The target is an RNA-binding S4 domain-containing protein from a Saprospiraceae bacterium, or possibly one domain of it: MIELSIQLSGQEYIELNKLLKLMNVVDSGGMANQMILDGEVKVNGNPAHEKRKKIRPGDVVAIGDHRIEVIAQDPEL

The starting binder is an antibody Fv, with heavy and light chains each numbered sequentially: VH: QVQLKQSGPGLVQPSQSLSITCTVSGFSLTDYHVHWVRQSPGKGLEWLGVIYPEGYIVYNTPFTSRLSINKDNSKSQVFFKMNSLQSNDTAIYYCARAGGGGGHVLAYWGQGTLVTVSA VL: DILLTQSPVILSVSPGERVSFSCRASQSVSSYLHWYQQRTNGSPRLLIKYASTLADGIPSRFSGSGSGTDFTLSINSVESEDIADYYCQQSNPLALTFGAGTKLELK

Here is the predicted structure of the unmutated complex.
């Protein structure tokens, strides 16, 4: 189990396929899109099928051995 | 002539905060992501996190609750702040620029900032 | 987390000898394995990227090989300036992880 957090910096959301590419979980955006369409990615425990699904602070994305929590920018930290 | 220059060393008392500024030249922070890594005798090289051109930040989980990474693209500066330091946080802290193409190879490194947390 | 195990801990060689450094990953990292040199009081310096590609400005006596879980850094004729610690690092996937290093020293 590999756990990571991604913080958005003023953005309201990040698209699911972009998130997977940034984490280097896939080799390309095309591979990210295909894994989502195949139902291999879960958002908050539910399979996600929308390639550009908006992932917001508080959401948890699971793929393979990864668990990725999306968090909001914390101006105090 | 890619360079990453870090703010100077620090003696930090327990439970206090650490702040390091990494000032970059020879590239734009809108084009390359920057990593933070520390090196200590007990744990060796540890990855702390990365800030992307778009401003997304990924933290290594043990540090998520007390680490903040930010940047100012116009000033060519990346900011590192870590709270609640303890003696086992004594280390040399580095900023490093990734290679091009979105990969996470650490092609250029800052000179390092020695941080000593007093006992 | 992906564990990188470097062996041996210390390599003692005479100048001009060929030397090899081992790095083994706890799971496949494909070719996303990079090698760094760190001299005393210095920052890490990238030597080899993506298992086998020589970084800019690195002498051709350095080479890298391997894929998957088993990787090797080699120096075909050690020079005194090569005395340093050597680290491997994987970048597939995040979180990035490093080996504990191998120290190269002269006899």
């Amino acid at each position: 189990m590999i756990e990571l957090s991604i913080q958005l910096s003023g953005q309201e959301y990040i698209e699911l396929n972009k998130l997977l590419k940034l984490m280097n979980v896939v080799d390309s955006g095309g591979m990210a899109n295909q894994m989502i369409l195949d139902g291999e990615v879960k958002v908050n425990g539910n399979p996600a099928h929308e390639k550009r699904k908006k992932i917001r602070p508080g959401d948890v994305v699971a793929i393979g051995d990864h668990r990725i929590e999306v968090i909001a920018q914390d101006p105090e930290l | 002539q890619v360079q990453l220059k870090q703010s100077g060393p620090g003696l930090v008392q327990p439970s206090q905060s650490l702040s390091i500024t990494c000032t970059v030249s020879g590239f734009s922070l809108t084009d390359y992501h920057v990593h933070w890594v520390r090196q200590s005798p007990g744990k060796g090289l540890e990855w702390l996190g990365v800030i992307y051109p778009e401003g997304y930040i990924v933290y290594n989980t043990p540090f998520t609750s007390r680490l903040s990474i930010n940047k100012d693209n116009s000033k060519s500066q990346v900011f590192f702040k870590m709270n609640s330091l303890q003696s086992n946080d004594t280390a040399i802290y580095y900023c490093a620029r990734a290679g091009g193409g979105g990969g996470h190879v650490l092609a250029y490194w800052g000179q390092g900032t020695l941080v000593t947390v007093s006992a | 987390d992906i564990l990188l195990t470097q062996s041996p801990v210390i390599l003692s060689v005479s100048p001009g000898e060929r030397v090899s450094f081992s790095c083994r990953a706890s799971q496949s990292v494909s070719s996303y394995l990079h090698w760094y040199q760190q001299r005393t009081n210095g920052s890490p310096r990238l030597l080899i990227k993506y298992a086998s590609t020589l970084a800019d400005g690195i002498p051709s006596r350095f080479s890298g090989s391997g894929s998957g879980t088993d990787f090797t850094l080699s120096i075909n004729s050690v020079e005194s300036e090569d005395i340093a610690d050597y680290y491997c690092q994987q970048s597939n996937p995040l979180a990035l992880t490093f080996g504990a290093g191998t120290k190269l020293e002269l006899k």

The site takes in the target's strand from I2 to Q7, the loop after it, a helix bearing K18, L22 and M23, the loop from N24 to D27, and H66. Heavy CDR-H2 lies along the strand, while light CDR-L1 and CDR-L3 face the region around N24. Every structure and change in binding here is computed, not measured. Each variant is compared with the working design, the best so far.

Heavy I57 packs against target Q7 and shares a backbone hydrogen bond with it. Does heavy I57T make the binder less effective? No, it is predicted to be about equally effective, and we keep isoleucine. Threonine preserves the backbone bond but loses the packing, and heavy Y59 loses its hydrogen bond to Q7. Those side-chain contacts seem to count for little.

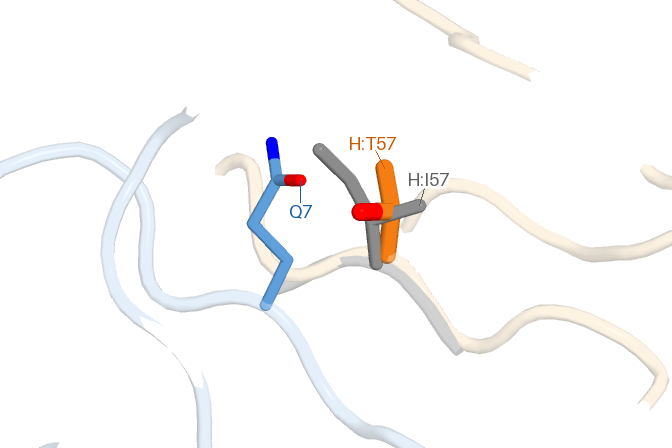
Heavy I57T beside target Q7, with the old side chain gray, the new one orange and target residues blue. Throughout, dashed lines are the polar contacts of just the one model drawn; the text follows the consensus of the predictions, so the two can differ.

Heavy V58 rests on target I6 and M23; light L94 also touches M23, and its backbone bonds to H66. How would you describe the impact of heavy V58N with light L94W? Most likely very negative. The model cannot place this variant with confidence. A polar amide and a bulky ring may both suit the surface around M23 poorly, but we cannot divide the blame.

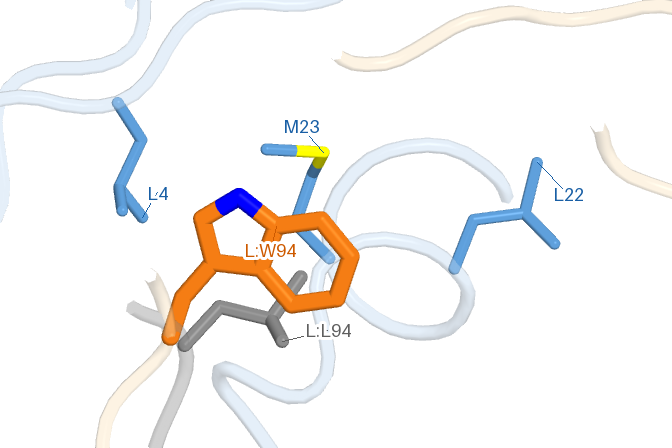
Light L94W with target L4, L22 and M23.

Heavy G55 only grazes target Q7 and S9, and light Y32 hydrogen-bonds to target D27. What would you expect heavy G55S with light Y32F to do to binding? Probably next to nothing, and neither is kept. Serine's backbone bonds to S9, while phenylalanine, lacking a hydroxyl, makes no steady contact. Either the changes cancel or both are minor.

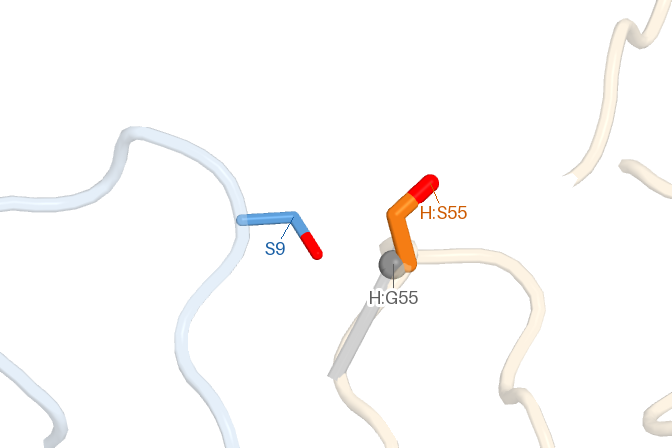
Heavy G55S next to target S9.

Does light Y32K, replacing that same hydrogen-bonding tyrosine, make the binder less effective? No, the prediction is more effective, and this becomes the working design. Lysine forms a salt bridge with target D27 and a hydrogen bond to N24. A positive charge is presumably a better partner for the carboxylate than a neutral hydroxyl.

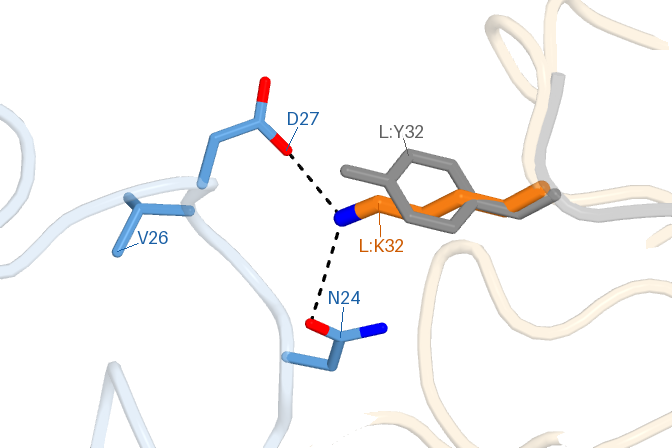
Light Y32K near target N24, V26 and D27.

Light A95 scarcely reaches target I2 and L4, and heavy I57 still lies against Q7. What is the impact of light A95L with heavy I57V? Positive, most likely, and both are carried forward. Leucine packs on I2 and L4, while valine retains only the backbone bond to Q7. Light P93 now touches target N24, which loses its hydrogen bonds to light K32 and S91. The added hydrophobic contact is a plausible cause, though neither mutation is tested alone.

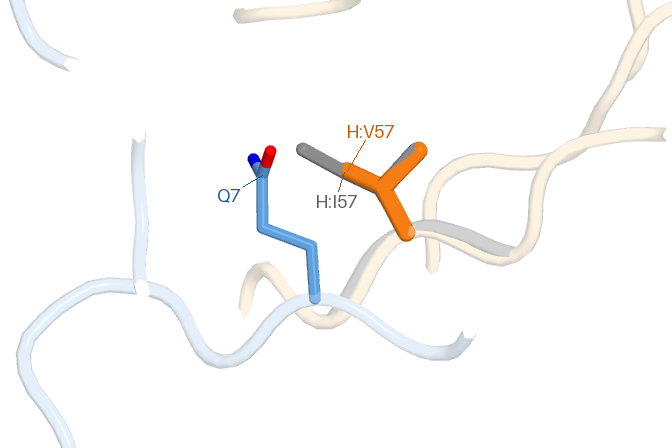
Heavy I57V beside target Q7.

Heavy Y56 nestles among target I6, L8, Q11, I14 and L22. What should heavy Y56N do to the strength of binding? Probably weaken it, so tyrosine stays. Asparagine bonds to the backbone of target S9, but its packing shrinks to L8, and heavy Y59 loses its bond to Q7. A small amide apparently cannot replace a ring in this largely hydrophobic pocket.

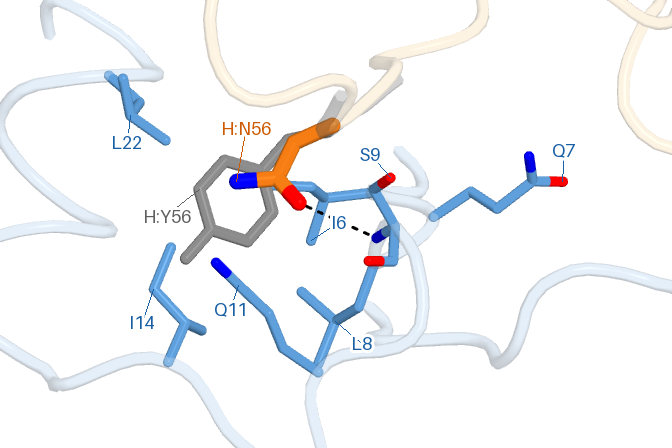
Heavy Y56N among target I6, L8, S9, Q11, I14 and L22.

Light L94 packs on target M23, and its backbone bonds to both M23 and H66. Is the binder less effective with light L94F? Yes, far less, according to the prediction. Phenylalanine touches M23 and N24, but both bonds disappear, and heavy V58 loses contact with target L4. The ring is hydrophobic enough, so its shape is the likelier problem.

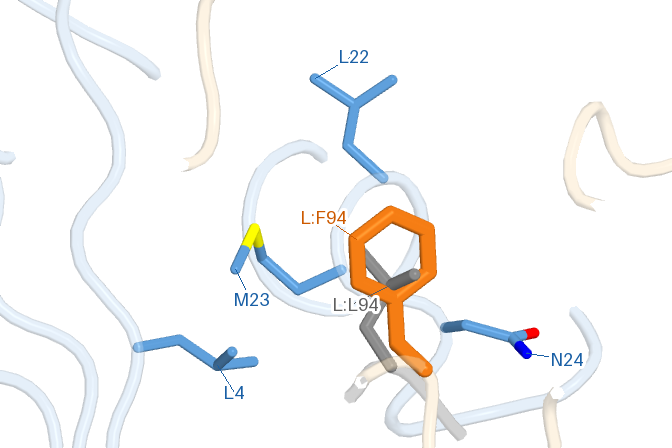
Light L94F with target L4, L22, M23 and N24.

Heavy Y52 lies against target L22 and hydrogen-bonds to its backbone, while light L95 covers target I2 and L4. How would you rate heavy Y52Q with light L95R? Strongly negative, most likely. Both new residues keep those contacts, yet light L94 loses its backbone bond to M23, and heavy H104 its bond to L22. Placing arginine's charge against hydrophobic side chains may be costly, but the loss of the tyrosine ring could also matter.

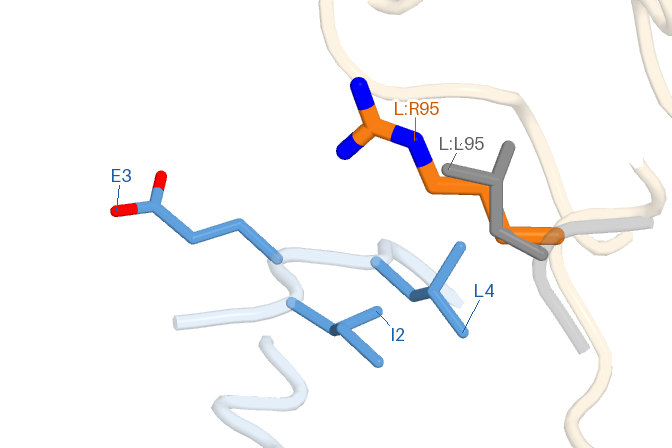
Light L95R against target I2, E3 and L4.

Light N92 just brushes target N24. What, if anything, would you expect from light N92L? Probably stronger binding, and it joins the working design. Leucine packs against target V26 and D27. Around it, light S30 bonds to D27, light K32 adds a bond to D27's backbone, and light S91 regains its bond to N24. The leucine seems to seat the light chain more snugly on this loop.

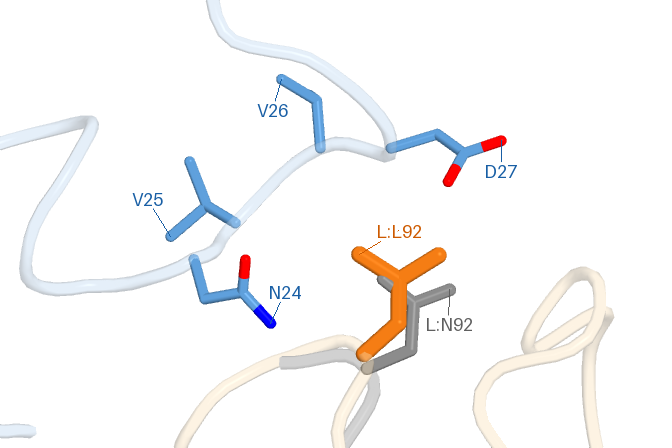
Light N92L along target N24, V25, V26 and D27.

Light P93 now packs on target V25 and H66, and heavy Y56 still fills its pocket. Does light P93V with heavy Y56N leave the binder less effective? Yes, it is predicted to be much less effective. No reliable binding arrangement emerges, so there are no new contacts to interpret. Disturbing both chains' footholds may be too much.

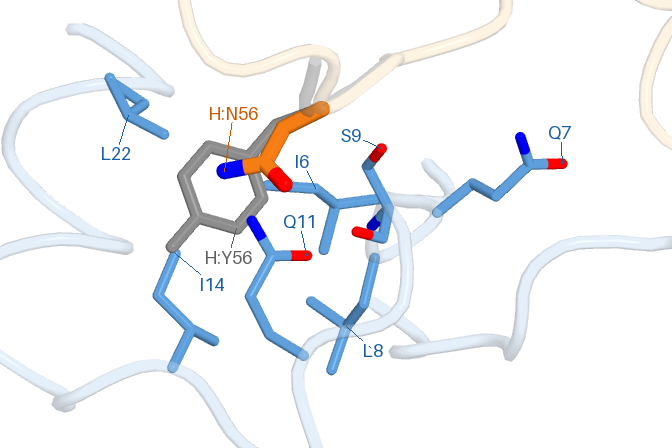
Heavy Y56N, with the variant laid onto the earlier design's pose, near target I6, L8, Q11, I14 and L22.

What is the impact of heavy Y56N alone, taking the ring away from target I6, L8, Q11, I14 and L22 in the present working design? Negative, most likely. Again asparagine offers only packing on L8 and a bond to the backbone of S9. The improved light chain evidently does not make the ring dispensable.

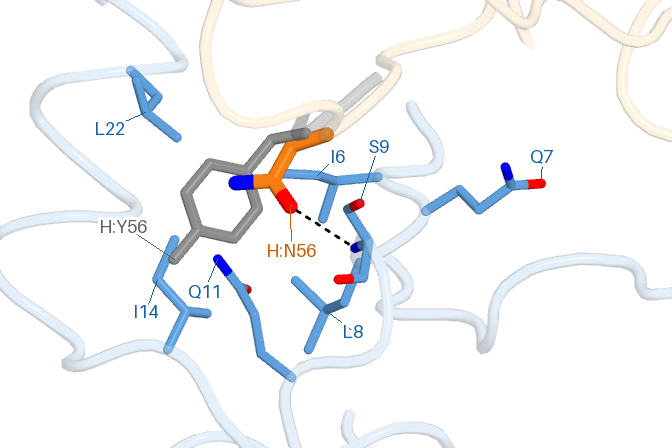
Heavy Y56N with target I6, L8, S9, Q11, I14 and L22.

And what would you expect of light P93V alone, replacing the proline that touches target V25 and H66? Probably much weaker binding. Valine keeps only H66. Light L92 comes off target V26, and light S30 and K32 lose their hydrogen bonds to D27. Proline restricts the backbone, so it may hold CDR-L3 in the shape these contacts need.

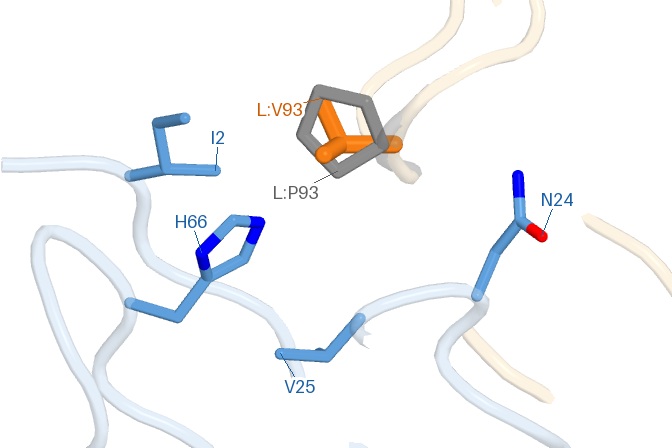
Light P93V near target I2, N24, V25 and H66.

Heavy P53 has no steady target contact, unlike the well-packed heavy Y56. Is a variant with heavy P53V and Y56N less effective? Yes, in the model it is. Valine makes no steady contact either. Asparagine reaches target I6 and L8 and bonds to S9 and Q11, but heavy Y59 loses its backbone bond to target S5. The missing ring could account for the decline by itself.

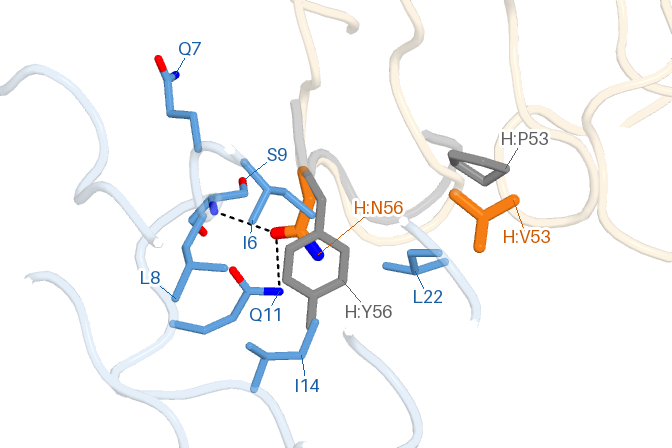
Heavy Y56N and P53V, with target I6, L8, S9, Q11, I14 and L22.

Heavy Y52 and Y56 both touch target L22, with Y52 also bonding to its backbone. How would you describe the effect of heavy Y52F with Y56N? Negative, most likely. Phenylalanine keeps the packing without the bond, asparagine misses I14 and L22, and heavy Y59 and T61 lose bonds to the target strand. Since Y56N is unfavorable alone, we cannot tell what the Y52 hydroxyl is worth.

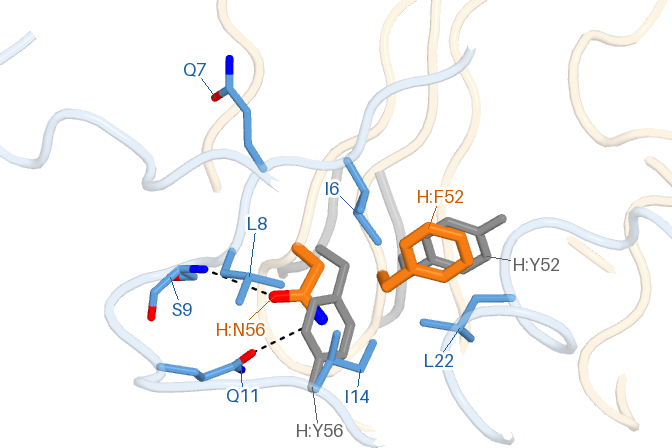
Heavy Y56N and Y52F, with target I6, L8, S9, Q11, I14 and L22.

Light L94 still packs on target M23 and bonds to M23 and H66. What should light L94E do to binding? Probably weaken it greatly. Glutamate touches M23 but loses both bonds, and heavy V58 and Y59 lose contacts with the target strand. New hydrogen bonds to target N24 and Q73 do not compensate. A carboxylate is likely a poor match for this hydrophobic spot, just as the rings appear to be a poor fit.

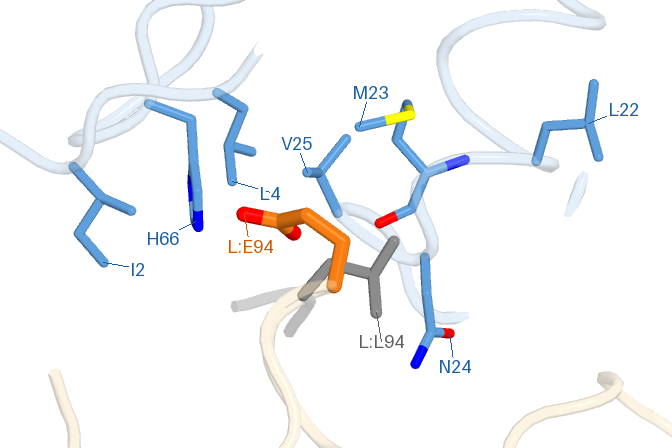
Light L94E among target I2, L4, L22, M23, N24, V25 and H66.

Heavy V58 packs on target L4, I6 and M23. Does heavy V58L make the binder less effective? Yes, that is the prediction, and valine stays. Leucine touches the same residues, so the contacts do not explain the result. Perhaps valine's compact, beta-branched shape better suits a segment that pairs with a strand.

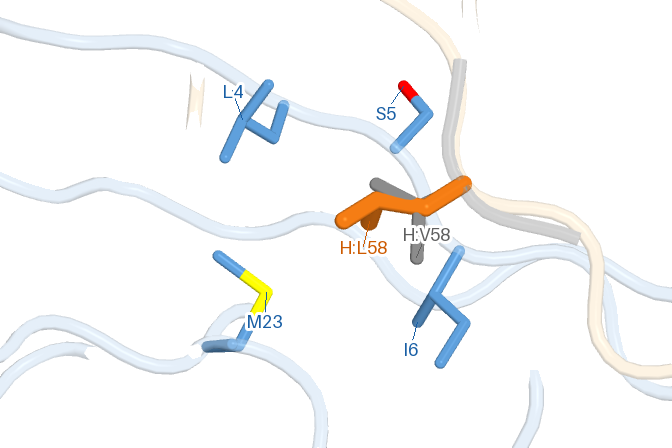
Heavy V58L against target L4, S5, I6 and M23.

The best design carries heavy I57V and light Y32K, N92L and A95L. It is predicted to bind far better than the start, with a confidently modelled interface: VH: QVQLKQSGPGLVQPSQSLSITCTVSGFSLTDYHVHWVRQSPGKGLEWLGVIYPEGYVVYNTPFTSRLSINKDNSKSQVFFKMNSLQSNDTAIYYCARAGGGGGHVLAYWGQGTLVTVSA VL: DILLTQSPVILSVSPGERVSFSCRASQSVSSKLHWYQQRTNGSPRLLIKYASTLADGIPSRFSGSGSGTDFTLSINSVESEDIADYYCQQSLPLLLTFGAGTKLELK

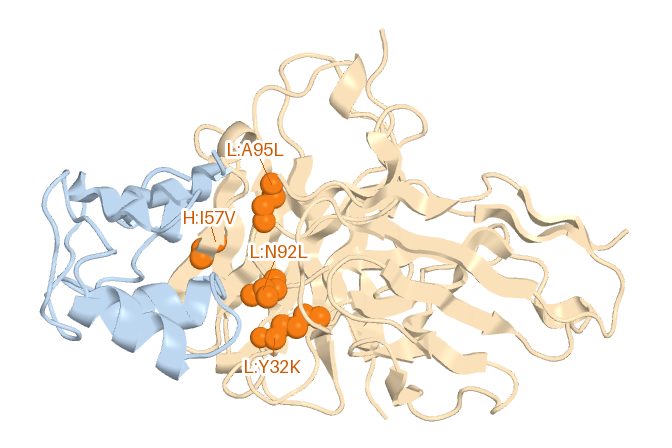
The final complex, with the target pale blue, the binder pale orange and side chains that differ from the start as orange spheres.

So what does this target want? On the heavy chain, the predictions favor backbone pairing from positions 57 and 59 to target Q7 and S5, tyrosine at 56 in the pocket by I6, I14 and L22, and compact valine at 58. The side chain at heavy 57 is more forgiving.

On the light chain, they favor lysine at 32 opposite target D27, leucine at 92 against V26, proline at 93, and leucine at 94 on M23. Leucine at light 95 is less certain, since it arrives with another mutation and its packing is not steady in the final model. The predictions argue against trading heavy Y56 for a small polar residue, enlarging heavy V58, replacing light P93 with valine, or putting a ring or a negative charge at light 94.